A binder at this site has to cover a patch of exposed hydrophobic side chains, set largely in loops, while accommodating the charged residues and backbone groups around them. The target is a diadenosine tetraphosphate hydrolase-like protein of the HIT family from unclassified Candidatus Dependentiae, and the binder is a helical minibinder of 67 residues. All structures and outcomes here come from computational prediction, not from experiment.

Target sequence: MKRDLLYAPWRHDYINKNREDKDKNKMKNDCVFCHQLTLNQDAKYLILKRFDNCFVMMNMYPYNVGHLMILPNEHKGDIRNISKKTRAEIFEITSITTTVLENVLKAKGFNIGINMGIAGGGGIPSHLHVHVLPRWIGDTNFCETIGNVKILSSDIKKVYKLLRDEFNKI

Starting binder, the first lead: MDPLDQLKEGMRVMESGTPEEKRRWRKKVISFFIAQGAPARRIRAMSNEELLQLIKETLKLFEEHLN

Structure prediction before any mutation:
């Protein structure tokens, strides 16, 4: 079974110390999400709507246009370090996001998840991002679902406008 | 960092960088696309040539989006 290697020995003292120091300063400065949030160029960076403590955006991978992300405004990667108020808002906005995707893209279901921590396999573990993946009847995986919408992904501008217009009703 | 500038630099390095630069930037490009929701197994399995093509397609679609 592949899982016989899922646990690796920890070298906590050395690794944790160096990681904490760099997380405080370097990762905020290098975080593309924080950078996009501060530039006030929402259409350029596919930000659909900014809320009090979080924001919703399309992603820049060209073959998953209906796949949205919800992120706290704060540069925090661990859900336990995000305030209760922000966590509640993110979950409420997740609910709203599914309605928007249903209305605009006619999604019939959703996969919702977070890849948290280094072992969670997320690309940018220092800034939490909640994935909301729309699903349609008959799809078989993430890429194939967006593959049907992917023929429309050459219309990123059009899809962005439709989603933003729907989020603006909120 | 501007994510489009990051992708443009990734493109340059994948086309003409040293082997060491390509290895370093490969990690950055993969991490970027995984954070954007690309399937990690698929992205990590791509060759440098496939990643270069993905970067080019991404930049082309964003150029069209911005125009």
């Amino acid at each position: 079974m592949k899982r016989d290697l899922l646990y690796a020995p920890w070298r906590h003292d050395y690794i944790n110390k160096n990681r904490e120091d760099k997380d405080k300063n370097k990762m905020k400065n290098d975080c593309v999400f924080c950078h996009q949030l501060t530039l006030n160029q929402d259409a350029k960076y596919l930000i659909l709507k900014r809320f009090d403590n979080c924001f919703v955006m399309m992603n820049m991978y060209p073959y998953n246009v209906g796949h949205l992300m919800i992120l706290p405004n704060e540069h925090k990667g661990d859900i336990r370090n995000i305030s209760k108020k922000t966590r509640a808002e993110i979950f409420e906005i997740t609910s709203i996001t599914t309605t928007v995707l249903e209305n605009v893209l006619k999604a019939k279901g959703f996969n919702i998840g977070i890849n948290m921590g280094i072992a969670g396999g997320g690309g940018i573990p220092s800034h939490l991002h909640v994935h909301v993946l729309p699903r349609w009847i008959g799809d078989t995986n993430f890429c194939e679902t967006i593959g049907n919408v992917k023929i429309l992904s050459s219309d990123i501008k059009k899809v962005y406008k439709l989603l933003r217009d729907e989020f603006n009703k909120i | 960092m501007d994510p489009l500038d990051q992708l443009k630099e990734g493109m340059r390095v994948m086309e003409s960088g040293t082997p060491e630069e390509k290895r370093r930037w490969r990690k950055k490009v993969i991490s970027f696309f995984i954070a954007q929701g690309a399937p990690a197994r698929r992205i990590r399995a791509m060759s440098n040539e496939e990643l270069l093509q993905l970067i080019k397609e991404t930049l082309k679609l964003f150029e069209e989006h911005l125009n």

## Step 1: Q6L

Gln6, in the binder's first helix, only grazes target Val32. With leucine there, predicted binding is stronger, and this becomes the current lead.

Leu6 makes the same light contact. Elsewhere, binder Phe32 gains packing against target Val32, and binder Asp2 meets target His35 but loses its salt bridge to Lys44. Leucine may help indirectly, by settling neighbouring side chains.

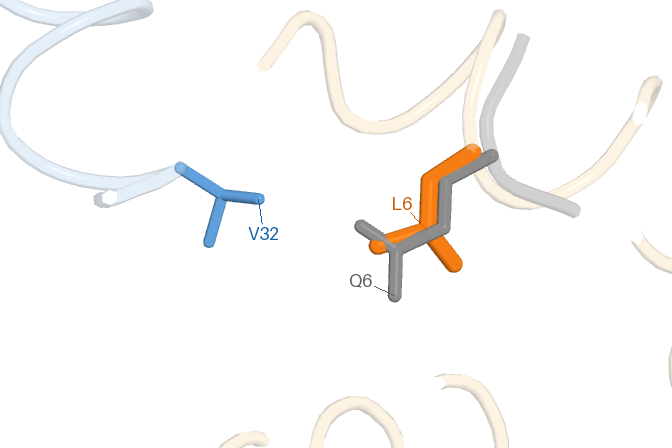
Q6L beside target Val32, with the old side chain gray, the new one orange and target residues blue. Throughout, dashed lines are the polar contacts of just the one model drawn; the text goes by what most predictions agree on, which may be fewer bonds.

## Step 2: P39R/T58L

Binder Pro39 rests on target Tyr61, while Thr58 brushes the target's Met60 and Pro62. Predicted binding is much weaker, and the lead stays.

No reliable pose emerges. Arginine may be a poor substitute for a compact ring against tyrosine, though leucine could also crowd position 58.

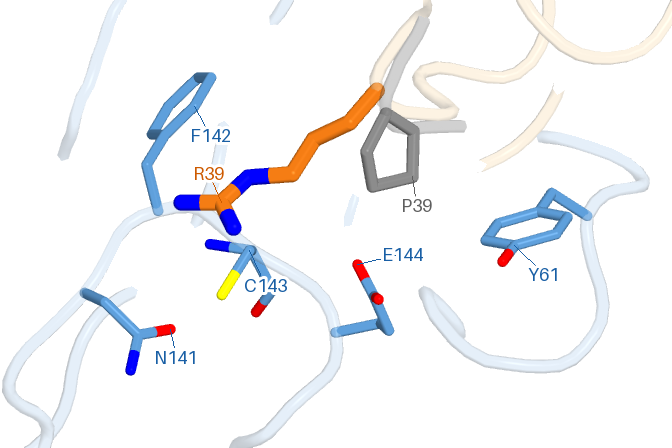
P39R overlaid on the lead's pose, near target Tyr61 and Asn141 to Glu144.

## Step 3: P3N/L4V/A38L/E57N

Binder Pro3 nestles among target Val32, Gln36, Tyr45 and Met60, and Leu4 lies against Lys44 and Tyr45. Binder Ala38 touches target Tyr61, and Glu57 hydrogen-bonds to Tyr63. The variant is dropped, with far weaker predicted binding.

The model cannot place it confidently. Losing the well-surrounded proline is one plausible cause among four.

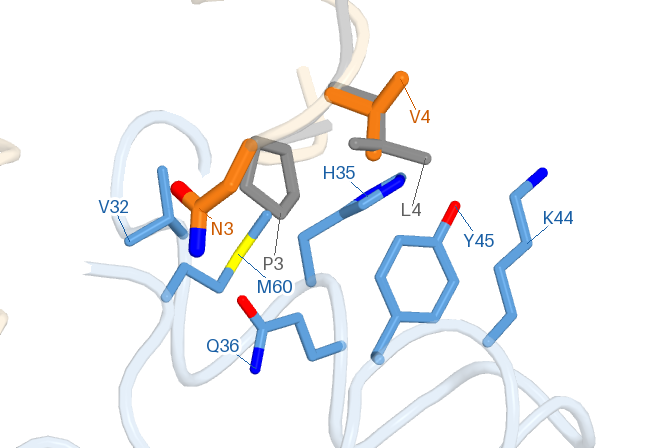
P3N/L4V overlaid on the lead's pose, with target Val32, Lys44, Tyr45 and Met60.

## Step 4: R42K

Arg42, in the binder's third helix, just reaches target Glu144. Lysine leaves predicted binding about the same, so the lead stands.

Lys42 skims target Tyr61 instead. Both side chains are positive and peripheral, which probably explains the tolerance.

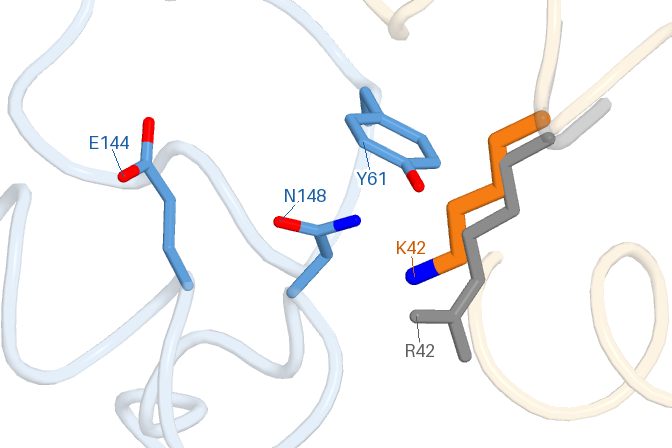
R42K near target Tyr61, Glu144 and Asn148.

## Step 5: L61I

Binder Leu61, in the fourth helix, sits against target Pro62 and Ile156. Predicted binding hardly changes with isoleucine, which is not kept.

Ile61 retains both contacts and adds target Ser153. Either aliphatic shape seems to cover this nonpolar spot.

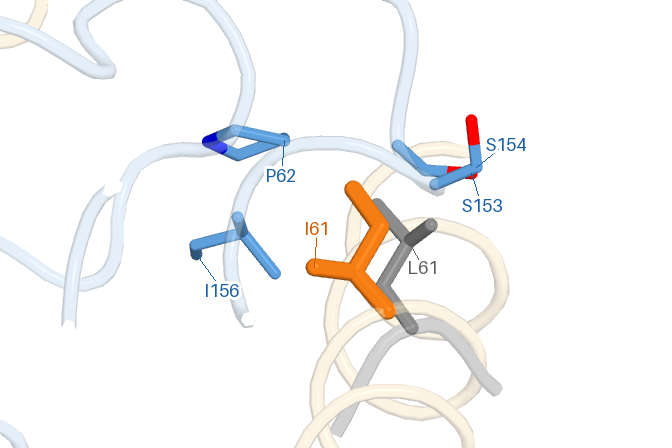
L61I with target Pro62, Ser153, Ser154 and Ile156.

## Step 6: F32L/I34L/A35E/L54V

In the binder's second helix, Phe32 contacts target Val32 and Met60, Ile34 lies on Gly122 and Gly123, and Ala35 touches Phe33, Gly123 and Ile124. Binder Leu54 covers target Tyr61 and Pro62. Together the mutations weaken predicted binding and are discarded.

Leu32 has no lasting contact, and Leu34 only a faint one. Glu35 retains target Phe33 and gains a backbone hydrogen bond to His129, while Val54 adds target Tyr63. Lost packing at binder positions 32 and 34 may outweigh these gains.

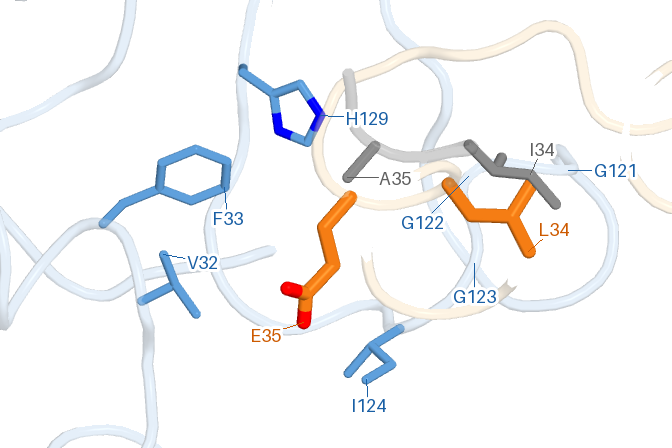
A35E/I34L with target Phe33, Gly121 to Ile124, and His129.

## Step 7: D2E/P3D/L6F/F32Y

Binder Asp2 touches target His35 and hydrogen-bonds to Tyr45. Binder Pro3 and Phe32 share target Val32 and Met60, with Leu6 at the edge of Val32. Predicted binding is far weaker, leaving the lead in place.

The pose is too uncertain to read. A carboxylate and a hydroxyl may be unwelcome in this hydrophobic cluster, but no mutation is isolated.

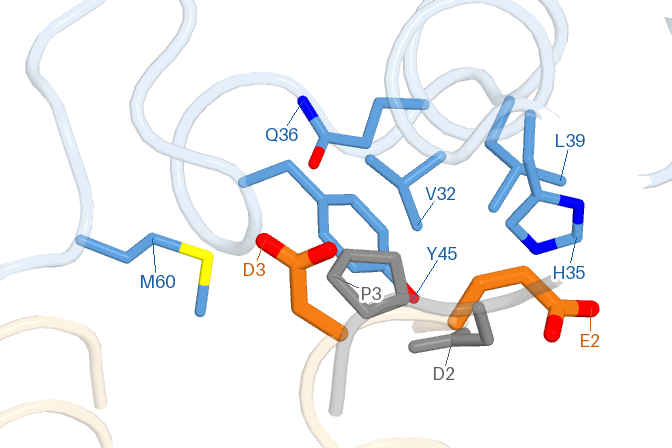
D2E/P3D overlaid on the lead's pose, with target Val32, His35, Tyr45 and Met60.

## Step 8: F62Y

Binder Phe62 leans on target Lys44, Leu46 and Met60. Tyrosine makes little difference to predicted binding and is not adopted.

Tyr62 keeps that packing and hydrogen-bonds to the backbone of target Lys44, while binder Ile43 loses target Tyr61. The new bond may only repay the cost of taking a hydroxyl out of water.

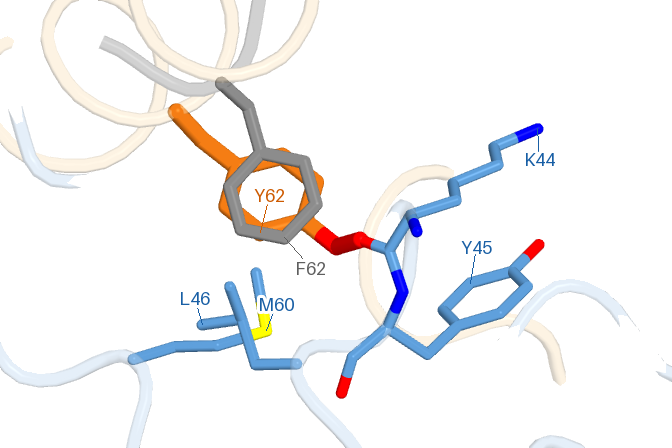
F62Y with target Lys44, Tyr45, Leu46 and Met60.

## Step 9: F33D

Binder Phe33 packs against target Tyr61. Aspartate makes predicted binding much weaker, and the lead is unchanged.

No dependable pose remains. This single mutation trades an aromatic ring for a small charged group, probably removing hydrophobic packing and perhaps disturbing the binder's own fold.

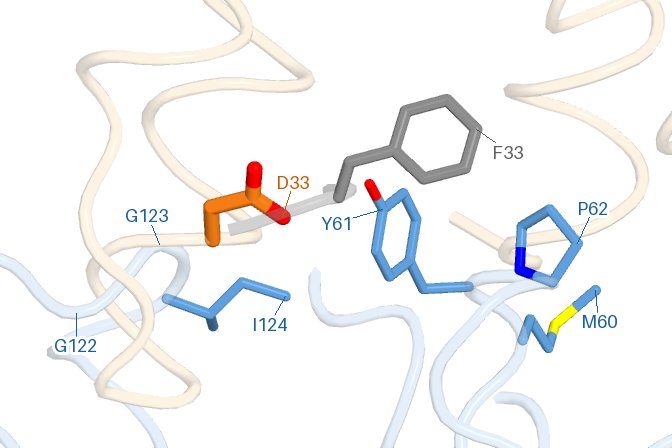
F33D overlaid on the lead's pose, with target Met60, Tyr61 and Pro62.

## Step 10: L6F/F32G/R44Q/L61A

Binder Leu6 and Arg44 lightly touch target Val32 and Gly121, respectively. Binder Phe32 covers target Val32 and Met60, and Leu61 covers Pro62 and Ile156. This set gives far weaker predicted binding and is set aside.

Its placement is uncertain. Glycine and alanine strip away two hydrophobic side chains, a likely cost, and glycine may also loosen the helix.

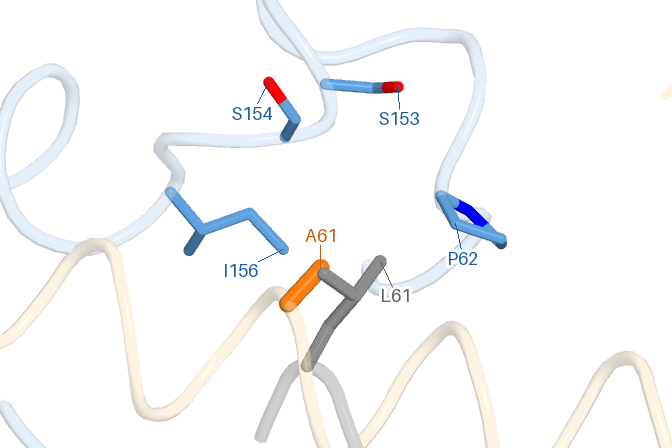
L61A overlaid on the lead's pose, with target Pro62 and Ile156.

## Step 11: A35D/R42K/L61M/F62W

Binder Ala35 touches target Phe33, Gly123 and Ile124, and Arg42 grazes Glu144. Binder Leu61 meets target Pro62 and Ile156, while Phe62 meets Lys44, Leu46 and Met60. Predicted binding is stronger, and all four mutations enter the current lead.

Asp35 packs against target Phe33 and His129, with a backbone hydrogen bond to the latter. Lys42 skims target Tyr61, and Met61 keeps leucine's partners. Trp62 hydrogen-bonds to the target's Lys44 backbone and trades Leu46 for Tyr45. Binder contacts with target Gly123 and Lys157 diminish.

R42K was neutral alone, so the other three probably matter more. Similar hydrogen bonds came without improvement in steps 6 and 8, suggesting that overall fit counts too.

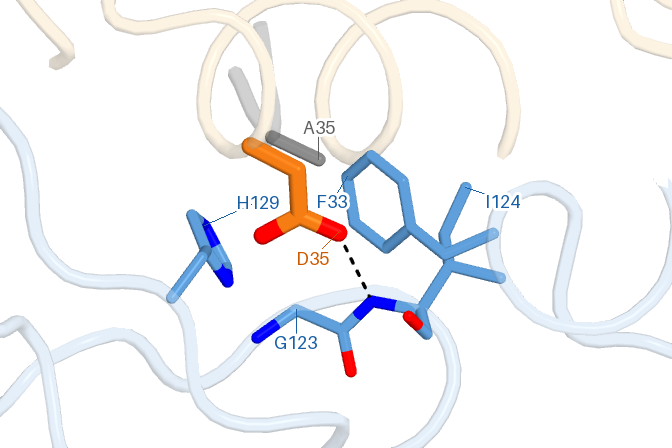
A35D with target Phe33, Gly123, Ile124 and His129.

## Step 12: K27E/Q36K

Binder Lys27 brushes target Tyr14. Binder Gln36 lies against target Asn59 and Met60, hydrogen-bonding to the Met60 backbone. The pair leaves predicted binding much weaker and is rejected.

There is no trustworthy pose. Lysine may fail to replace the amide's hydrogen bond while bringing charge into a packed site, though the charge reversal at position 27 could contribute.

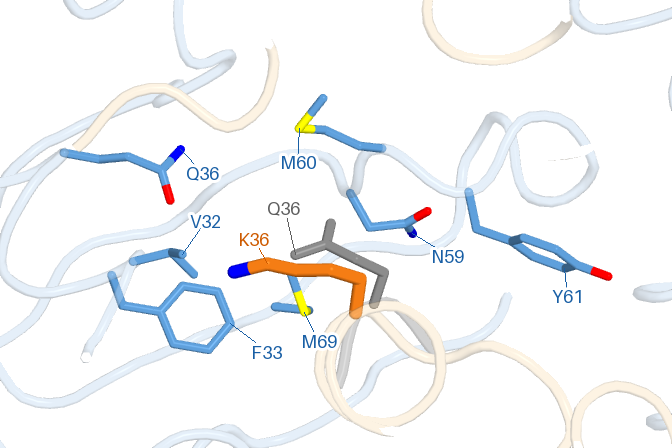
Q36K overlaid on the lead's pose, with target Asn59, Met60 and Tyr61.

## Step 13: K28R

Binder Lys28 has no persistent target contact. With arginine, predicted binding is essentially unchanged, and the lead holds.

Arg28 also stays clear of the target, so the swap probably has little to act on.

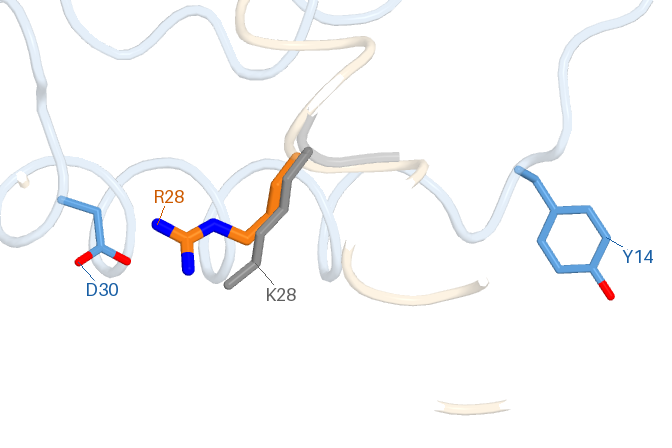
K28R with target Tyr14 and Asp30.

## Step 14: I34S/I55L

Binder Ile34 now only skims target Gly121 and His131, and Ile55 makes no regular contact. Predicted binding comes out far weaker, so neither mutation is kept.

The model finds no convincing pose. The sparse contacts lost do not explain this, and the binder's internal packing may be responsible.

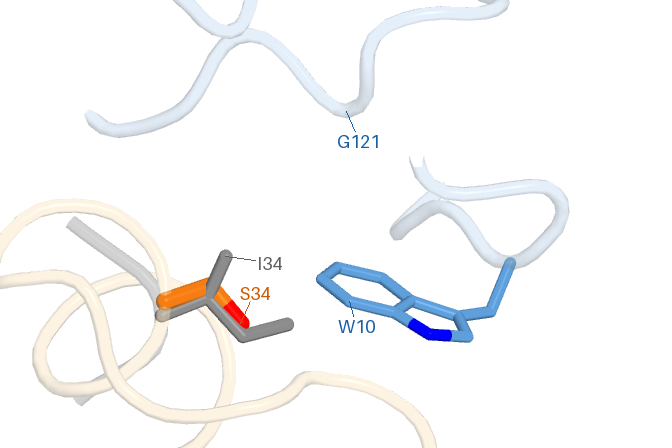
I34S overlaid on the lead's pose, with target Trp10 and Gly121.

## Step 15: K27G/L66A

Binder Lys27 grazes target Tyr14, and Leu66 rests against target Lys44. Predicted binding is weaker, and the lead remains.

Neither new residue holds a target contact. Alanine is probably too short to reach the lysine's hydrocarbon stem, and glycine may destabilize the second helix.

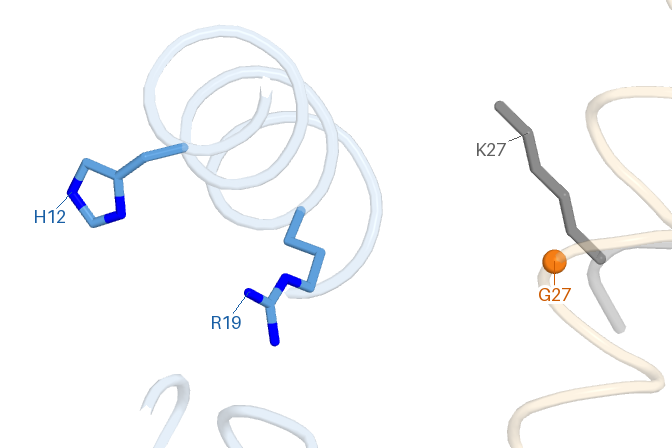
K27G with target His12 and Arg19.

## Step 16: L4F/W62L

Binder Leu4 now only grazes target Lys44. Binder Trp62 packs against target Lys44, Tyr45 and Met60 and hydrogen-bonds to the Lys44 backbone. The pair strengthens predicted binding and becomes the current lead.

Phe4 takes over target Lys44 and Tyr45, while Leu62 keeps only Met60. Binder His65 regains target Lys157, though contacts with target Asn59 and Asn64 are lost. The smaller leucine may make room for the new ring, but neither mutation is tested alone.

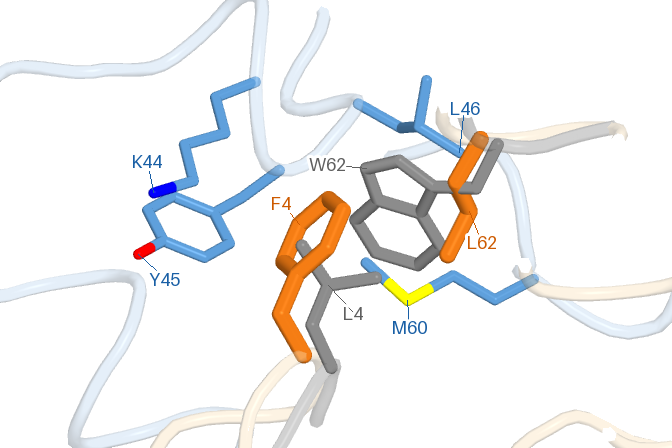
W62L/L4F with target Lys44, Tyr45, Leu46 and Met60.

## What the target asks of a binder

The best design is the lead from step 16, carrying L4F/Q6L/A35D/R42K/L61M/F62L. Its modelled interface is confident, and predicted binding is far stronger than at the start.

Final binder: MDPFDLLKEGMRVMESGTPEEKRRWRKKVISFFIDQGAPARKIRAMSNEELLQLIKETLKMLEEHLN

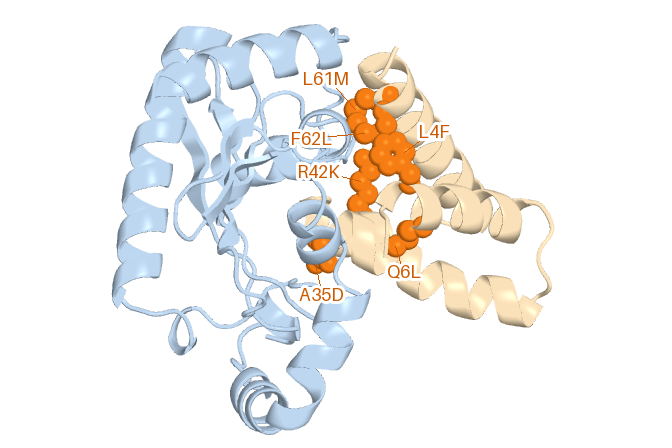
The final complex, with the target pale blue, the binder pale orange and side chains that differ from the start as orange spheres.

The predictions favor hydrophobic cover over the target's Met60, Tyr61 and Pro62. The clearest evidence is for binder Phe33 against Tyr61, which it shares with Ala38, Pro39 and Leu54. Binder Pro3 and Phe32 cover target Val32 and Met60, although their importance is inferred from combined mutations. Binder position 61 accepts leucine, isoleucine or methionine. Target Lys44 and Tyr45 appear to suit an aromatic ring, supplied from binder position 62 or, in the best design, position 4 with leucine at 62. Binder Leu6 helps from the edge.

Polar groups complete the modelled interface. Binder Asp2 hydrogen-bonds to target His35 and Tyr45, Glu57 to Tyr63, and Asp35 through backbone to His129. Binder Gln36, Lys42 and His65 bond to the backbones of target Met60, Gly147 and Ala43, respectively.

The predictions disfavor aspartate at binder position 33, along with combinations that put charge at 3, 36 or 39 or shrink the hydrophobic side chains at 32, 34 or 66. Conservative swaps at the rim change little, and an extra hydrogen bond does not by itself ensure stronger predicted binding.